# Substitutions in a minibinder against a polyketide cyclase family protein

The target is a polyketide cyclase / dehydrase and lipid transport family protein from Pseudomonadota.

Target sequence: MAEVNKLVLIEFTPAQMFELVDRCEEYPLFLPWCGGVDLIGRTETITAATLHINYHGIKAHFSTENAKRYPQEMKLRLTDGPFTHLDGHWRFTALGETACKVEFQLRYQFASKLLEKVLGPVFNHIANTFVDSFVKRAGQVYRAGEGSAA

Starting binder sequence: NNNNPNDFGPDGPQIVVNIIYLDGSLKQRVYLPYDKKEDLDEEIQDIREILALLFPLELILKIYVRDKKGRESDIQYFRKKDGKFHPAPDYIPQ

The predicted pose of the binder on its target:
């Protein structure tokens, strides 16, 4: 069982960070490992997608159903992929009016020893850099004036 | 355990998978536990199918059994073609 835990404090609101994470179809624009995303469906309470990994000569994919409570949390559940299980949890806690605490937890187990030895190092790197990529993206999207018109 | 080739577990021999670039250089070596009661051909086919999905590049596989004394047997080569690893019995290692 592998586990990743990240916590950052940032000057963006819970809603801003939640919306960045929920727009998974934009992941190929800023995640170097992401070769594509197939959005299966999106409602107020569910986002379901297949994420394609294309990184360091490895191609793989996995699908999740994300249960959402806007703008505070997202719970990720594996629906398809090279794992016996994978679950994740995003939490976005307001710190006043302009900031939040972003917490990310991921736990996963590969479906075989072969998958663990071959895919494991790539996925561990992806998982450990995931939050930092969203922090960088937030600066690009929100501080460059996107989404705020006079 | 798989990090030390001289440290065989009590469970017996291993299947060894050498993942090889077309120029003959080694990309990765993987050691997997093998129970001789299991059908070796089925184990090798599962390995070929998984690795074909993971690696888009054309690669060579050398798959063999390594016993507790380090002796190699059942050596088979496969080359990726049309998205699948096919037997390559005429492959000459460099």
């Amino acid at each position: 069982m592998a586990e990743v835990n990240k916590l950052v404090l940032i000057e963006f609101t819970p809603a801003q960070m939640f919306e960045l994470v929920d727009r998974c179809e934009e992941y190929p624009l800023f995640l170097p490992w992401c070769g594509g995303v197939d959005l299966i469906g999106r409602t107020e309470t569910i986002t379901a997608a297949t994420l394609h990994i294309n990184y360091h000569g490895i191609k793989a994919h996995f699908s999740t159903e994300n249960a959402k409570r806007y703008p505070q949390e997202m719970k990720l559940r594996l629906t398809d992929g090279p794992f016996t299980h994978l679950d994740g949890h995003w939490r976005f806690t307001a710190l006043g009016e302009t900031a939040c605490k972003v917490e990310f937890q991921l736990r996963y187990q590969f479906a075989s020893k072969l998958l663990e030895k071959v895919l494991g190092p790539v996925f561990n790197h992806i998982a450990n850099t995931f939050v930092d990529s969203f922090v960088k993206r937030a600066g690009q999207v929100y501080r460059a004036g996107e989404g705020s018109a006079a | 355990n798989n990090n030390n080739p001289n440290d065989f577990g009590p469970d017996g021999p291993q299947i060894v998978v050498n993942i090889i670039y077309l120029d003959g250089s080694l990309k990765q070596r993987v050691y997997l536990p093998y129970d001789k009661k299991e059908d070796l051909d089925e184990e090798i086919q599962d390995i070929r199918e998984i690795l074909a999905l993971l690696f888009p590049l054309e690669l060579i596989l050398k798959i063999y059994v390594r016993d507790k004394k380090g002796r190699e047997s059942d050596i088979q080569y496969f080359r990726k073609k049309d998205g699948k690893f096919h037997p390559a019995p005429d492959y000459i290692p460099q």

All structures and binding outcomes here are computed predictions, not measurements.

## Trial 1: Y31F, L32Y, F55L

Do Y31F, L32Y and F55L make this a better binder?

Prediction: No, a far worse one. In the starting design, our first baseline, Tyr31 on the binder's second strand grazes target Lys117, and its neighbour Leu32 rests against target Lys113 and Leu114. Binder Phe55, in a loop, covers target Ile58 and Val118. The variant cannot be placed reliably on the target. Crowding at 32 or a smaller side chain at 55 could spoil the fit, but neither is tested alone.

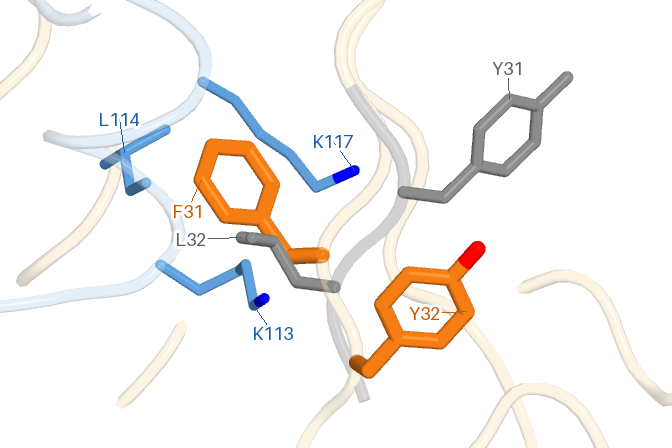
L32Y and Y31F, overlaid on the baseline pose near target Lys113, Leu114 and Lys117, with old side chains gray, new ones orange and target residues blue. In every panel, a dashed line is a polar contact in that particular model; the description keeps to bonds found in a majority of the models.

## Trial 2: I47Y, L54D

Is the variant with I47Y and L54D going to bind the target worse?

Prediction: Yes, far worse. On the binder's first helix, Ile47 meets target Leu114, while Leu54 lies against target Leu115 and Val118 and makes a backbone-to-backbone hydrogen bond with target Lys59. The variant has no dependable binding pose. Burying aspartate among hydrophobic side chains is probably costly, and tyrosine may be too bulky.

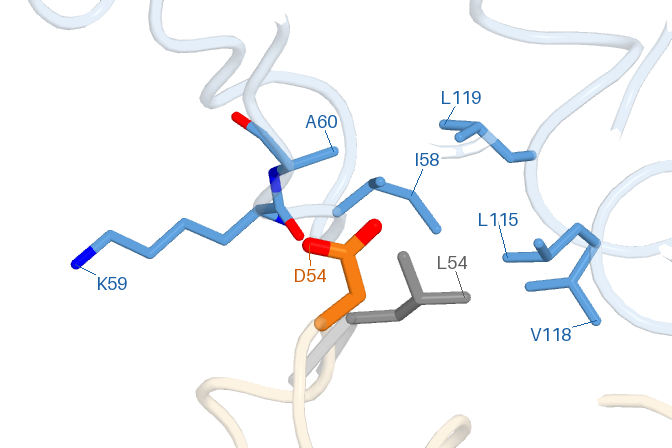
L54D, overlaid on the baseline pose near target Lys59, Leu115 and Val118.

## Trial 3: L32Q, L54F, F55I

Would you judge that L32Q, L54F and F55I damage binding?

Prediction: They do; binding suffers severely. Binder Leu32, Leu54 and Phe55 all touch hydrophobic target residues in the baseline, and no convincing complex emerges without them. Glutamine adds polarity, while the other substitutions stay hydrophobic but change shape. Either kind of mismatch could be responsible.

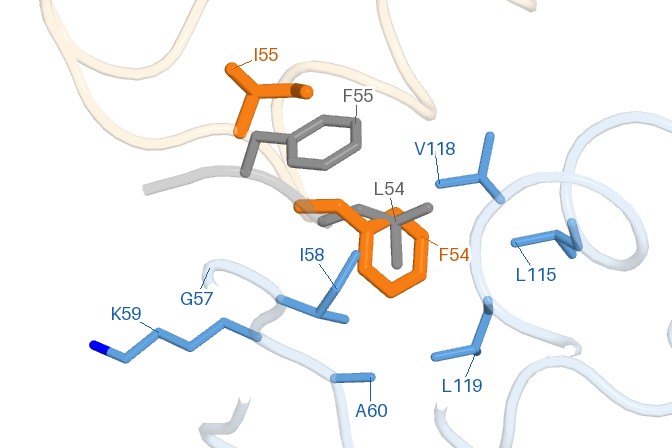
L54F and F55I, overlaid on the baseline pose near target Ile58, Leu115 and Val118.

## Trial 4: P56D, L57Q

Do P56D and L57Q cost us anything in binding?

Prediction: No, the design gains binding. In the loop after the binder's first helix, Pro56 leans against target Lys59. Asp56 keeps that contact and adds a salt bridge to the lysine. Binder Leu57 has no lasting contact, whereas Gln57 brushes target Gly57. Elsewhere, binder Pro33 settles against target Lys113.

The new charge pair is the likeliest explanation, though the substitutions are not tested separately. Both carry forward into the new baseline.

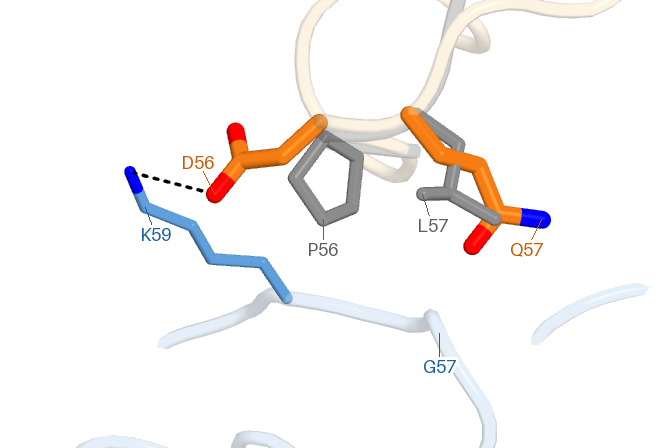
P56D and L57Q beside target Gly57 and Lys59.

## Trial 5: Q28L, L54E, D56Y

Can you tell me whether Q28L, L54E and D56Y improve or worsen binding?

Prediction: They worsen it greatly. Gln28, on the binder's second strand, hydrogen-bonds to the backbone of target Lys117, which a leucine side chain cannot do. Glutamate at 54 brings charge to the site facing target Leu115, Val118 and Leu119, and tyrosine at 56 cannot keep the salt bridge to target Lys59. Any of these could matter, and the variant's position is too uncertain to tell us which.

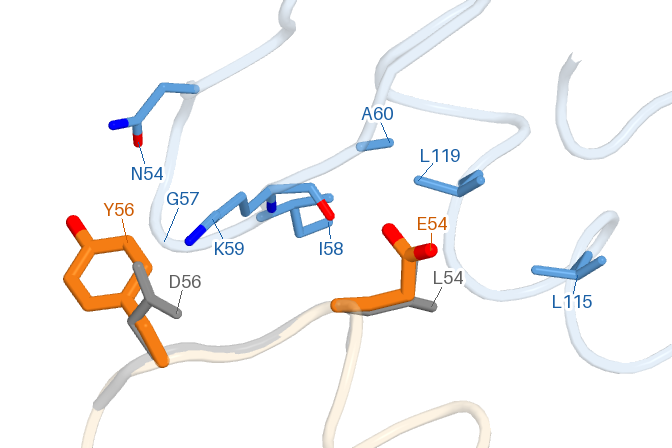
L54E and D56Y, overlaid on the baseline pose near target Lys59, Leu115 and Leu119.

## Trial 6: K27L, Q28M, I92K

Do K27L, Q28M and I92K give us a better binder?

Prediction: No, a worse one. Binder Met28 still touches target Val118 but lacks glutamine's hydrogen bond to the backbone of target Lys117. Next door, Leu27 gives up lysine's faint contact with target His56. Binder loop position 92 has no regular contact either way.

Other binder contacts go too: Asp7's salt bridge and Pro33's packing with target Lys113, and Tyr31's backbone hydrogen bond to target Lys117. A hydrogen bond from position 28 may therefore help seat the whole strand.

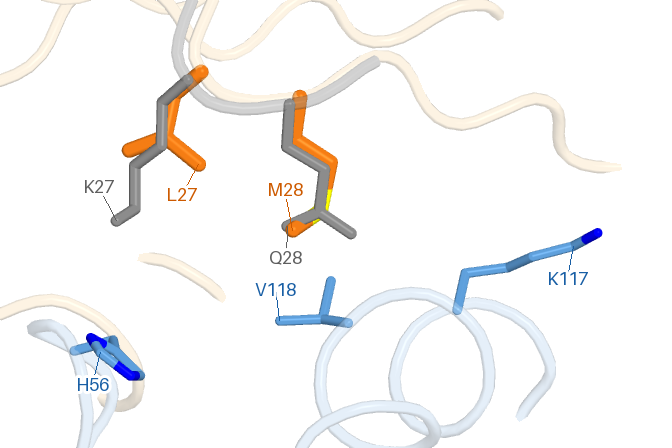
Q28M and K27L beside target His56, Lys117 and Val118.

## Trial 7: N3L, N4S, L51I

Is the variant with N3L, N4S and L51I going to bind worse?

Prediction: Yes, much worse. Asn3 and Asn4, in the binder's opening loop, only skim target Lys117, while Leu51 on its first helix sits against target Leu114 and Val118. The variant finds no trustworthy pose. Isoleucine branches closer to the backbone than leucine and may fit this helical site poorly, although the loop substitutions could contribute.

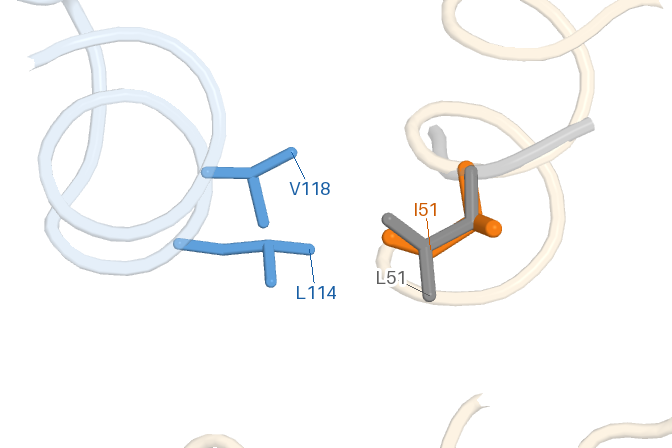
L51I beside target Leu114 and Val118.

## Trial 8: N1R, V30E, I47P

In your assessment, do N1R, V30E and I47P damage binding?

Prediction: They do; binding suffers badly. In the baseline, binder Asn1 has no stable contact, Val30 on the second strand lies along target Lys117, and Ile47 meets target Leu114. Glutamate could in principle pair with the lysine, but there is no reliable complex to support that idea. Proline, which lacks a backbone amide hydrogen, may disrupt the binder's helix.

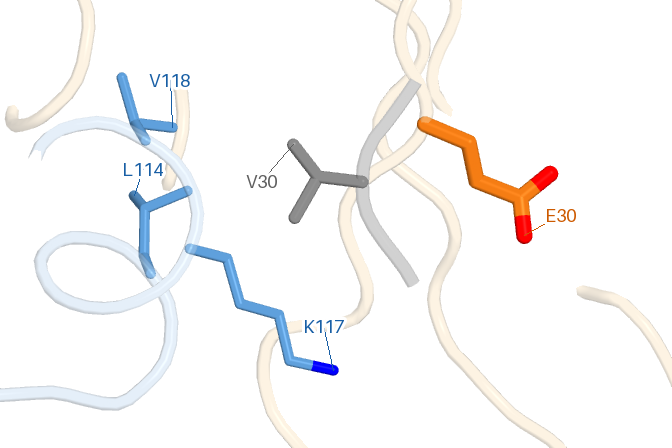
V30E, overlaid on the baseline pose near target Leu114, Lys117 and Val118.

## Trial 9: N6S, Y31P

Do N6S and Y31P cost us any binding?

Prediction: Yes, binding weakens. Binder loop position 6 makes no persistent contact before or after. Binder Tyr31 hydrogen-bonds through its backbone to target Lys117, whereas Pro31 only grazes that residue. Binder Asp7 also loses its salt bridges to target Lys113 and Lys117, and binder Leu51 parts from target Val118. Proline probably distorts the strand that supports this arrangement.

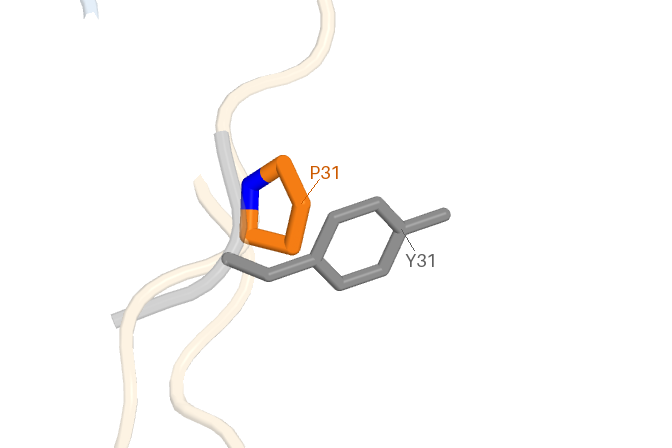
Y31P, with no target residue near enough to be drawn.

## Trial 10: I47T, F55D

Can you say whether I47T and F55D improve or worsen binding?

Prediction: They worsen it sharply. Binder Ile47 offers a hydrophobic surface to target Leu114, as binder Phe55 does to target Ile58 and Val118. Both replacements are smaller and more polar, and the variant docks in no dependable way. Lost hydrophobic packing is the probable cause.

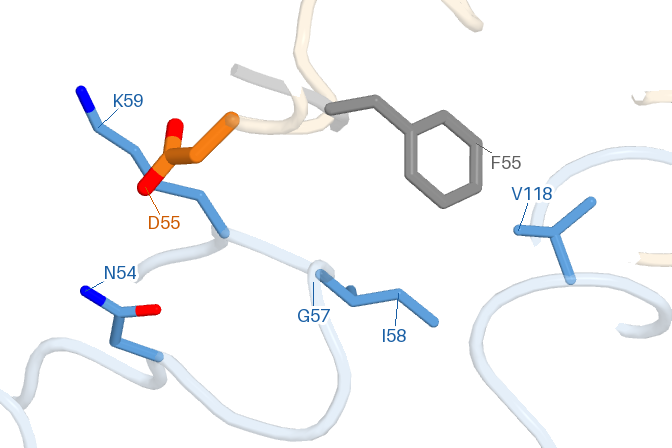
F55D, overlaid on the baseline pose near target Ile58, Lys59 and Val118.

## Trial 11: D7M, K27H, L32Y

Do D7M, K27H and L32Y make this a better binder?

Prediction: No, a far worse one. Methionine cannot replace the salt bridges from binder loop residue Asp7 to target Lys113 and Lys117. Binder Lys27 has only a glancing contact with target His56 to lose. As in trial 1, a variant with Tyr32 cannot be placed reliably, suggesting limited room beside target Lys113 and Leu114, though other substitutions accompany it both times.

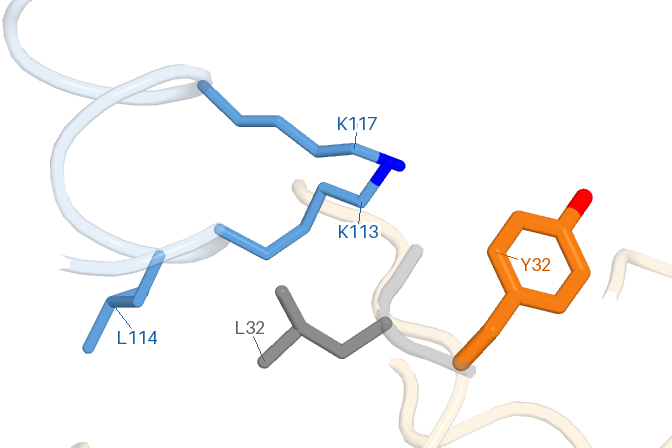
L32Y, overlaid on the baseline pose near target Lys113, Leu114 and Lys117.

## Trial 12: N1L, V30W

Is the variant with N1L and V30W going to bind worse?

Prediction: Yes, far worse. Binder Asn1 has no regular partner on the target, so suspicion falls on binder Val30, which fits against target Lys117. Tryptophan may be too large there, but the variant yields no credible pose in which to check.

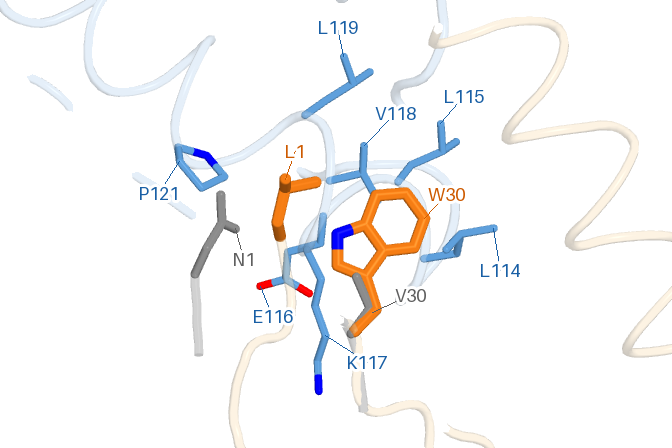
N1L and V30W, overlaid on the baseline pose with target Leu114, Lys117, Val118 and Pro121.

## Trial 13: Y31K, F55S

Would you expect Y31K and F55S to damage binding?

Prediction: They do; binding suffers heavily. Binder Tyr31 bonds to target Lys117 through its backbone, which lysine could in principle also do. Serine, however, cannot cover target Ile58 and Val118 as binder Phe55 does. That makes F55S the likelier cause, although the variant's own contacts remain uncertain.

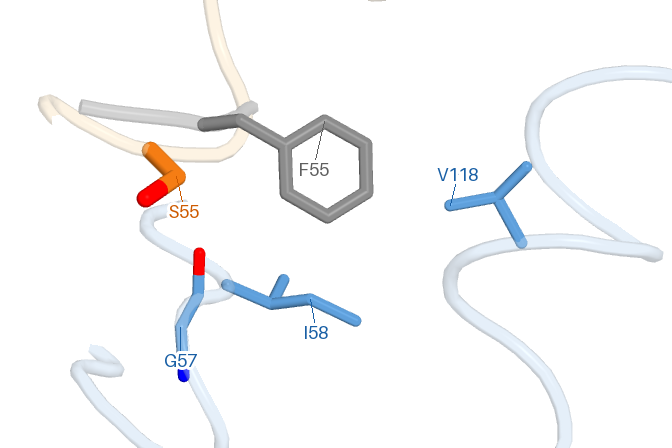
F55S, overlaid on the baseline pose near target Gly57, Ile58 and Val118.

## Trial 14: I47V, F55D

Do I47V and F55D cost us anything in binding?

Prediction: Yes, a great deal of binding is lost. Unlike threonine in trial 10, valine keeps binder position 47 hydrophobic for target Leu114, yet again no reliable complex forms. The shared substitution points to the loss of the ring against target Ile58 and Val118, though shortening binder Ile47 may also hurt.

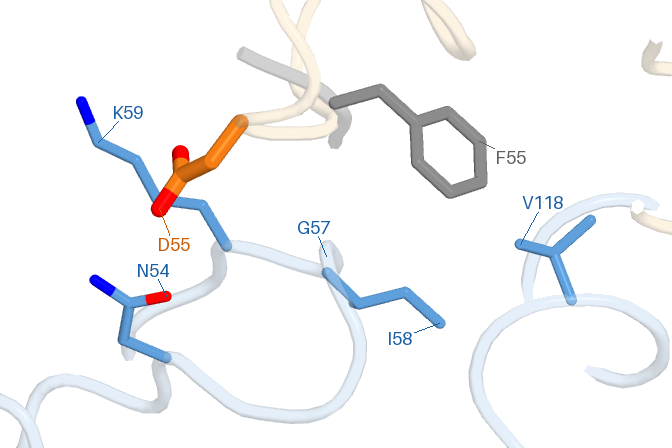
F55D, overlaid on the baseline pose beside target Gly57, Ile58 and Val118.

## Trial 15: K27R, Q28K, K37D

Can you tell me whether K27R, Q28K and K37D improve or worsen binding?

Prediction: They improve it greatly over the baseline from trial 4. Where binder Lys27 only brushes target His56, Arg27 hydrogen-bonds to its backbone. Binder Lys28 preserves glutamine's hydrogen bond to the backbone of target Lys117 and its packing against target Val118. Binder loop position 37 has no lasting contact as either residue.

Arginine's long reach and hydrogen-bond donors suit a backbone carbonyl and offer a plausible explanation. The other substitutions may help in ways the contacts do not show. All three join the baseline.

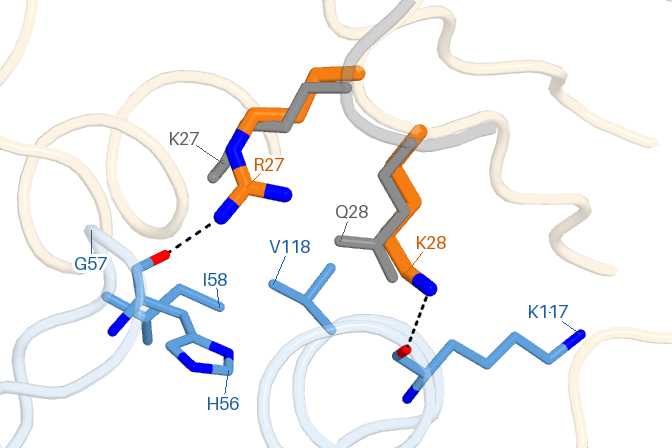
Q28K and K27R beside target His56, Lys117 and Val118.

## Trial 16: R27L, Y31D, L54V

Do R27L, Y31D and L54V make this a better binder?

Prediction: No, a far worse one. Binder Leu27 loses the hydrogen bond to target His56 and merely skims target Gly57 and Ile58. Binder Asp31 keeps the backbone bond to target Lys117. Binder Val54 touches target Leu115 and Leu119, but loses leucine's packing against target Val118 and the backbone bond with target Lys59.

Elsewhere, binder Val30 reaches target Leu114 and binder Gln57 bonds to the backbone of target Gly57, while binder Asp7 loses its salt bridge to target Lys117. The new contacts apparently cannot repay the losses, and the baseline stands.

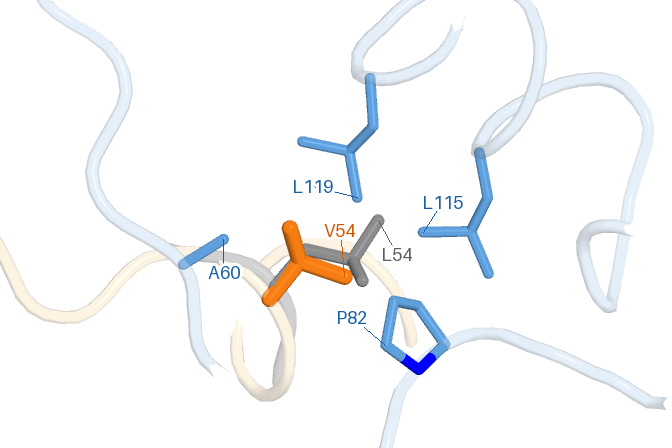
L54V, with the baseline binder overlaid on the variant's pose near target Ala60, Pro82, Leu115 and Leu119.

## The final design: K27R, Q28K, K37D, P56D, L57Q

The best design comes from trial 15 and is predicted to bind far better than the start, with a confidently modelled interface.

Final sequence: NNNNPNDFGPDGPQIVVNIIYLDGSLRKRVYLPYDKDEDLDEEIQDIREILALLFDQELILKIYVRDKKGRESDIQYFRKKDGKFHPAPDYIPQ

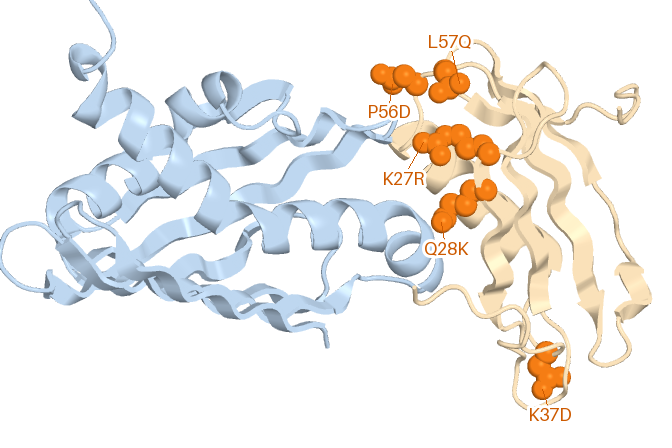
The final complex, with the target pale blue, the binder pale orange and side chains that differ from the start as orange spheres.

So what does this target want? The predictions favor hydrophobic cover for Leu114, Leu115 and Val118 on the target's helix and Ile58 on its nearby strand. Binder Leu32, Ile47, Ile50, Leu51, Leu54 and Phe55 provide it, while Val30 and Pro33 rest against target Lys117 and Lys113, respectively.

Around that patch, they favor acidic partners for the target's lysines: binder Asp7 for Lys113 and Lys117, and binder Asp56 for Lys59. They also favor long hydrogen-bond donors, binder Arg27 and Lys28, for the target backbone at His56 and Lys117, along with intact backbone hydrogen bonds from binder positions 31 and 54.

Because the substitutions come in groups, each single-position lesson is an inference. With that caution, the predictions favor avoiding charge or polarity at binder positions 47, 54 and 55, large rings at 30 and 32, proline at 31 and 47, and hydrophobic replacements at 27 and 28. Even mild swaps such as L51I, L54V and F55L appear in designs predicted to bind far worse, so shape seems to matter as well as hydrophobicity.